Q: A tryptophan sits on a helix in the binding site of our target, the bacterial ribonuclease VapC. The target sequence is: MTFLLDTNVISEGFRRFPDHNVIDWLDEVPEESTFISAVTVGEVRKGIEKLPLGRRRRNLEVWLVESLVPRFEGRILAVDAAVADLWGRTLAACQANGRPVDPIDTQIGATALCYELTLATRNLADFAPMGVELFNPWGVEA

The binder is an antibody Fv, starting as: VH: QITLKESGPTLVKPTQTLTLTCTFSGFPLSMWARQISWIRQPPGKALEWLALINFLGFTYNNPSLKSRLTVTKDTSKNQVVLTMTNMDPVDTATYYCARGNPKMGASYWGQGTLVTVSS VL: DIQMTQSPSSLSTSVGDRVTITCRASQGISKYVAWYQQKPGKAPKLLIYEASILQSGVASRFSGSGSGTDFTFTISSLQPEDVATYFCQQRYSDSHTFGQGTKLEIK

How should I read the results?

A: Every structure here, and every gain, loss or tie, is a computational estimate rather than a measurement. H: and L: mark the binder's heavy and light chains, each numbered sequentially, and target residues have no prefix. Each round is compared with the baseline, the best design so far.

Q: Does H:Asn101 to Ser improve binding?

A: No, it is a predicted regression. In CDR-H3, the asparagine rests against Ile23. Serine may be too short to reach it, though the variant has no reliable pose to show this.

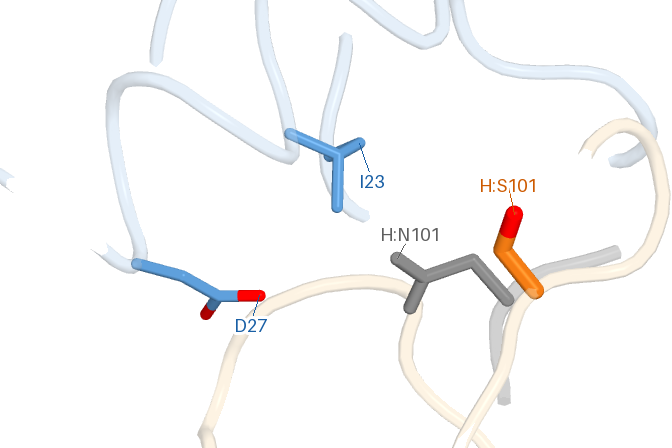
H:Asn101 to Ser beside Ile23 and Asp27, with the old side chain gray, the new one orange and target residues blue. Only one of the repeated predictions is pictured each time, with dashes for its possible hydrogen bonds; some don't hold up in repeat predictions, and the text doesn't count them.

Q: Is complex formation favoured or disfavoured by H:Phe55 to Tyr?

A: Disfavoured, in the prediction. This CDR-H2 ring lies against Gly13, Phe14 and Trp63. Tyrosine's placement is uncertain, but its hydroxyl may be hard to accommodate among these nonpolar neighbours.

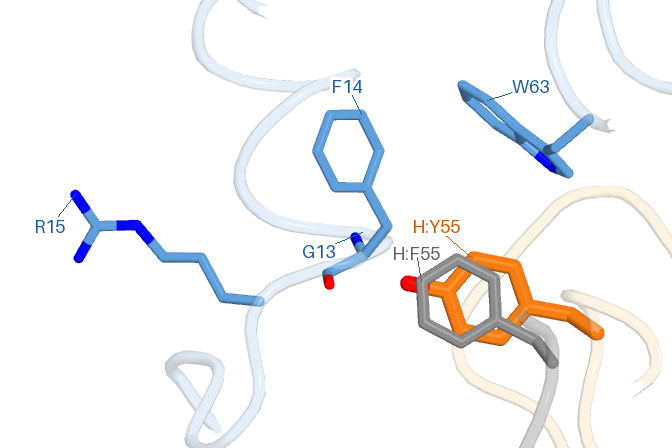
H:Phe55 to Tyr, with Gly13, Phe14, Arg15 and Trp63.

Q: How does H:Phe58 to Tyr stack up against the baseline?

A: Behind it on predicted binding. The phenylalanine, also in CDR-H2, leans on Arg55, Arg56 and Asn59. Such polar company could suit a hydroxyl, and with no dependable pose for the variant, the contacts leave the loss unexplained.

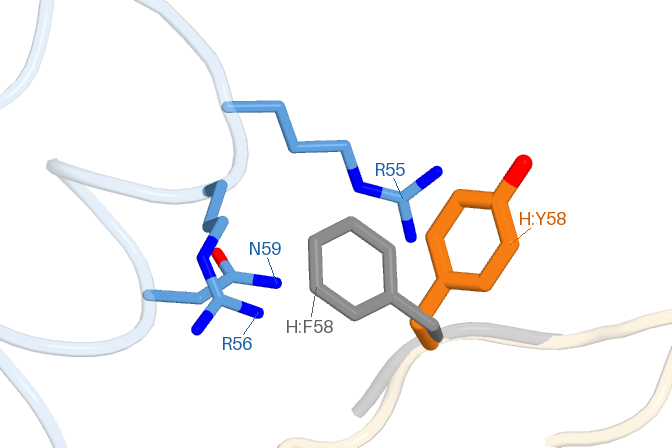
H:Phe58 to Tyr laid onto the baseline pose, near Arg55, Arg56 and Asn59.

Q: Evaluate H:Ser30 to Arg: better binder, worse, or equivalent?

A: Worse, as modelled. This CDR-H1 serine makes a backbone hydrogen bond to Trp63. Arginine cannot be placed with confidence, but a long, positive side chain is plausibly unwelcome near Arg71.

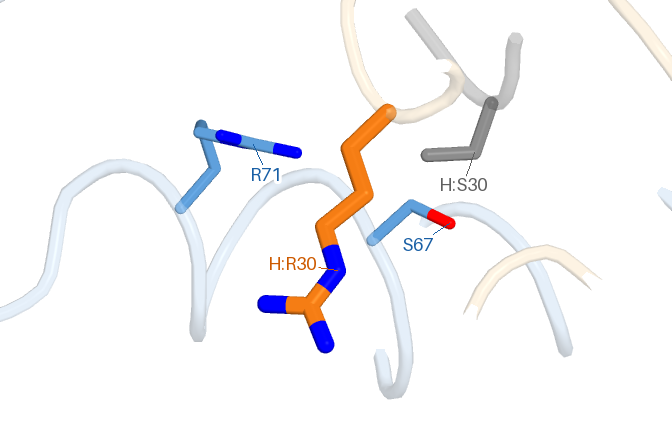
H:Ser30 to Arg laid onto the baseline pose, near Ser67 and Arg71.

Q: Is H:Arg34 to Gly an improvement?

A: No, binding is expected to weaken. The CDR-H1 arginine forms a salt bridge with Asp27. The variant's pose is unresolved, but glycine has no charge to offer and may also loosen the loop.

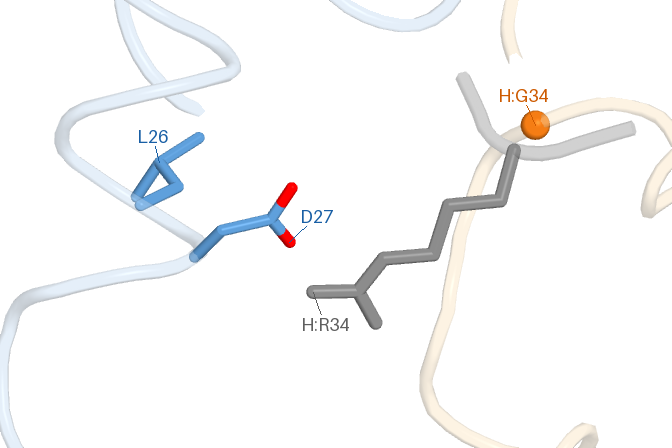
H:Arg34 to Gly laid onto the baseline pose, near Leu26 and Asp27.

Q: Does H:Met31 to Ile favour or disfavour the complex?

A: It is predicted to disfavour it. The methionine, in CDR-H1, nestles against Ser67, Leu68 and Arg71. No trustworthy pose emerges for isoleucine, whose branched shape may follow that helix less well than flexible methionine.

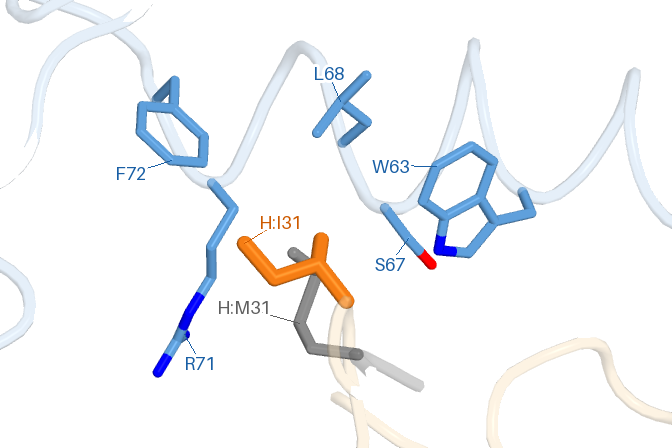
H:Met31 to Ile among Trp63, Ser67, Leu68, Arg71 and Phe72.

Q: Where does H:Ser30 to Asp stand against the baseline?

A: Ahead on computed binding, so it replaces the starting design as the baseline. Aspartate keeps the backbone hydrogen bond to Trp63 and adds both packing and a hydrogen bond with Ser67. A short acceptor seems to fit here, and its negative charge may suit nearby Arg71.

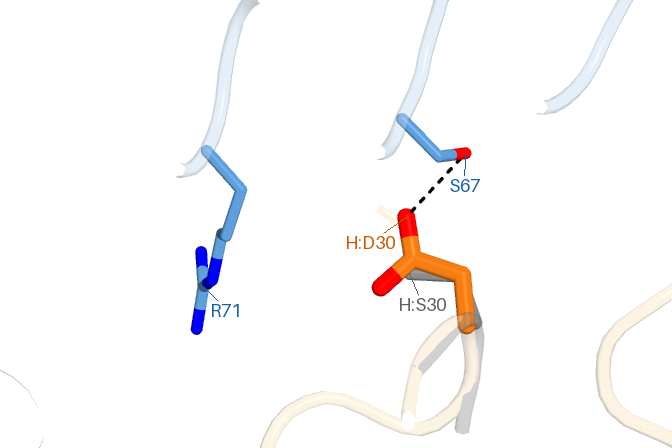
H:Ser30 to Asp, with Ser67 and Arg71.

Q: Does H:Asp30 to Leu make a better, worse or equivalent binder?

A: A far worse one, by prediction, so aspartate stays. Leucine's pose is uncertain, but its side chain cannot hydrogen-bond to Ser67. Since the two residues are similarly shaped, polarity probably matters here.

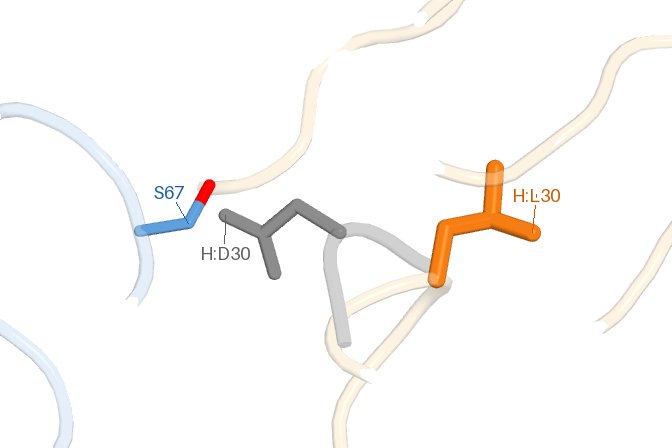
H:Asp30 to Leu beside Ser67.

Q: Does L:Arg91 to Leu improve binding?

A: Yes, the predicted improvement is large, and the mutation is kept. Neither residue at this CDR-L3 position touches the target consistently. Elsewhere, H:Asn101 gains a hydrogen bond to Asp27, while H:Lys103 comes close to the like-charged Arg16. These shifts do not readily explain so large a gain; leucine may act indirectly, by settling the neighbouring loops.

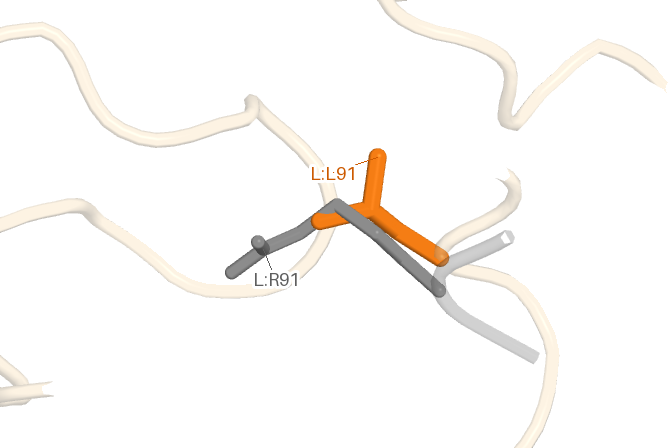
L:Arg91 to Leu, with no target residue close enough to draw.

Q: Is complex formation favoured or disfavoured by L:Asp94 to Glu?

A: Strongly disfavoured, as computed. The CDR-L3 aspartate forms a salt bridge with Arg16, whereas glutamate holds no lasting contact. CDR-H1 contacts also rearrange, with H:Trp32 leaving Leu5 and meeting Gly13, and H:Asn101 loses its bond to Asp27. The charge is unchanged, so the extra length probably spoils the geometry.

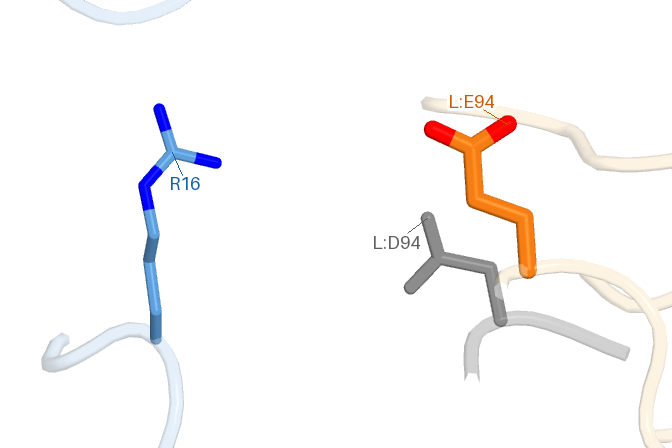
L:Asp94 to Glu beside Arg16.

Q: How does H:Arg99 to His compare with the baseline?

A: Far behind on predicted binding. This CDR-H3 arginine forms a salt bridge with Asp27, while histidine finds no stable partner on the target. It is probably too short, and too seldom charged, to substitute.

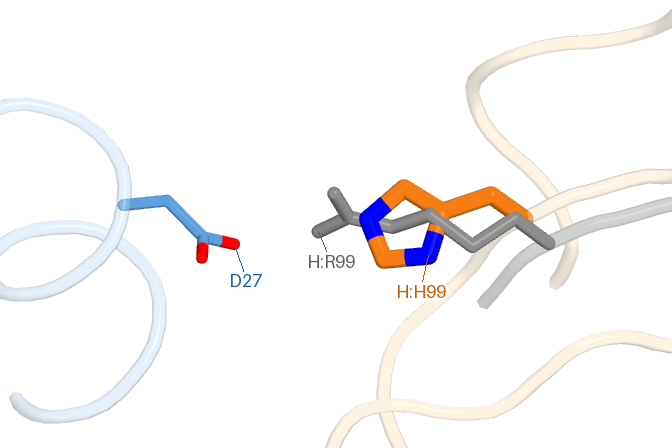
H:Arg99 to His beside Asp27.

Q: Evaluate H:Lys103 to Gly: better, worse or equivalent?

A: A better binder in the model, and the new baseline. The CDR-H3 lysine presses against Arg16 and Phe17, putting two positive charges together. Glycine only grazes Phe17, and L:Tyr92 regains a backbone hydrogen bond to Arg16. Relief of repulsion seems to outweigh losing both the packing and the bond from H:Asn101 to Asp27.

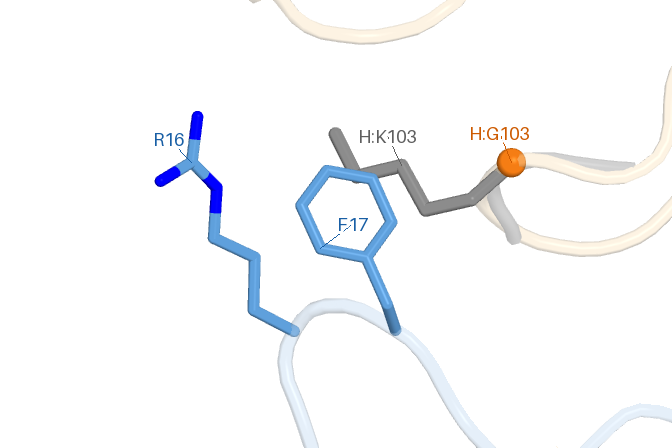
H:Lys103 to Gly, with Arg16 and Phe17.

Q: Does H:Arg99 to Tyr represent an improvement?

A: No, a large predicted regression. Tyrosine reaches Asp27, but with a hydrogen bond in place of the salt bridge. H:Met104 loses contact with His20 and Ile23, and L:Tyr49 loses its bond to Asp24. Gains in CDR-H1, including a salt bridge from H:Asp30 to Arg71, do not compensate. Together with histidine, this suggests the position needs a positive charge.

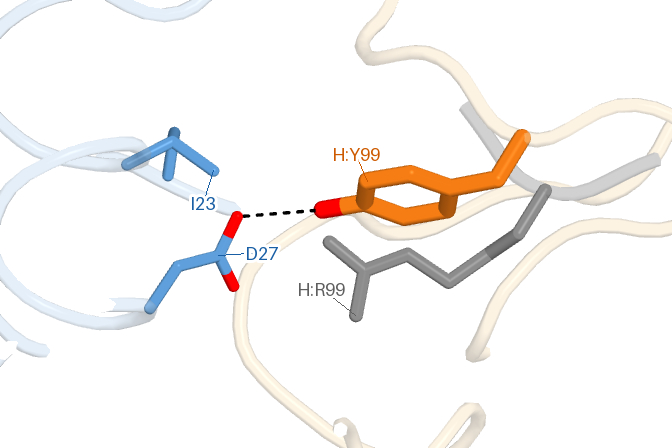
H:Arg99 to Tyr, with Ile23 and Asp27.

Q: Does L:Tyr32 to Ile favour or disfavour the complex?

A: Neither; predicted binding is about the same, and the baseline keeps tyrosine. Both side chains sit against Phe17 from CDR-L1, so nonpolar contact may be enough here.

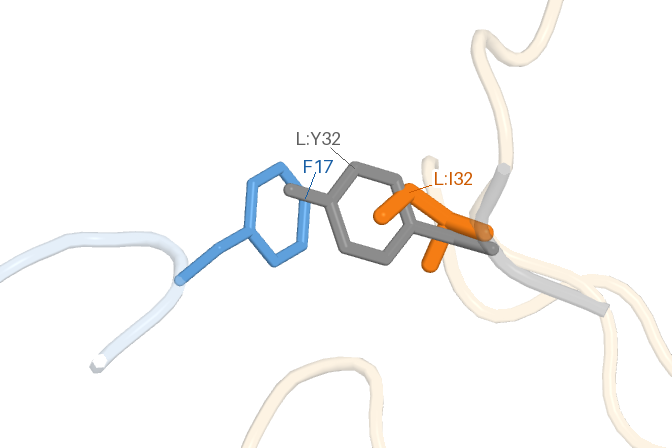
L:Tyr32 to Ile beside Phe17.

Q: Which design ranks best overall?

A: The one combining H:Ser30 to Asp, L:Arg91 to Leu and H:Lys103 to Gly. It is predicted to bind far better than the start, with a confidently modelled interface. Its sequence is: VH: QITLKESGPTLVKPTQTLTLTCTFSGFPLDMWARQISWIRQPPGKALEWLALINFLGFTYNNPSLKSRLTVTKDTSKNQVVLTMTNMDPVDTATYYCARGNPGMGASYWGQGTLVTVSS VL: DIQMTQSPSSLSTSVGDRVTITCRASQGISKYVAWYQQKPGKAPKLLIYEASILQSGVASRFSGSGSGTDFTFTISSLQPEDVATYFCQQLYSDSHTFGQGTKLEIK

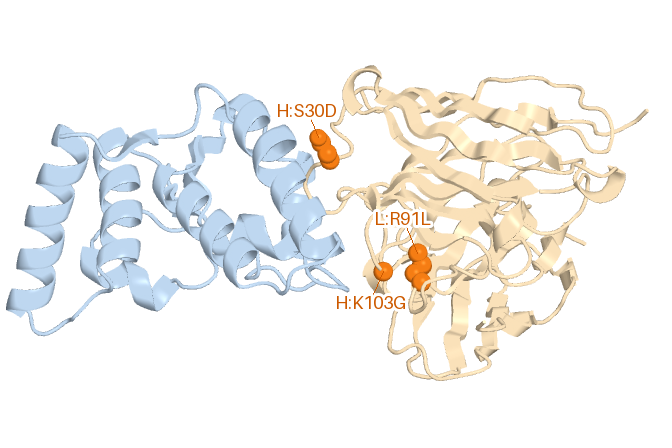
The whole final complex, with the target pale blue, the binder pale orange and side chains that differ from the start as orange spheres.

Q: What does this target want from a binder?

A: The predictions favour a nonpolar core with well-placed charges around it. H:Met31 and H:Phe55 flank Trp63, and H:Phe58 lies along the same helix; each outranks a similar replacement. H:Trp32, against Leu5, Ile10, Leu26 and Phe72, and H:Leu56, against Leu60 and Trp63, add to the modelled core, though neither is varied.

Around it, they favour H:Arg34 and H:Arg99 facing Asp27, H:Asn101 by Ile23, and short acidic side chains, H:Asp30 for Ser67 and L:Asp94 for Arg16. Leucine is preferred to arginine at L:91, while L:32 accepts tyrosine or isoleucine. They argue against adding hydroxyls to the CDR-H2 phenylalanines, lengthening L:Asp94, placing arginine or leucine at H:30, giving up either salt bridge to Asp27, or holding a positive charge at H:103 beside Arg16.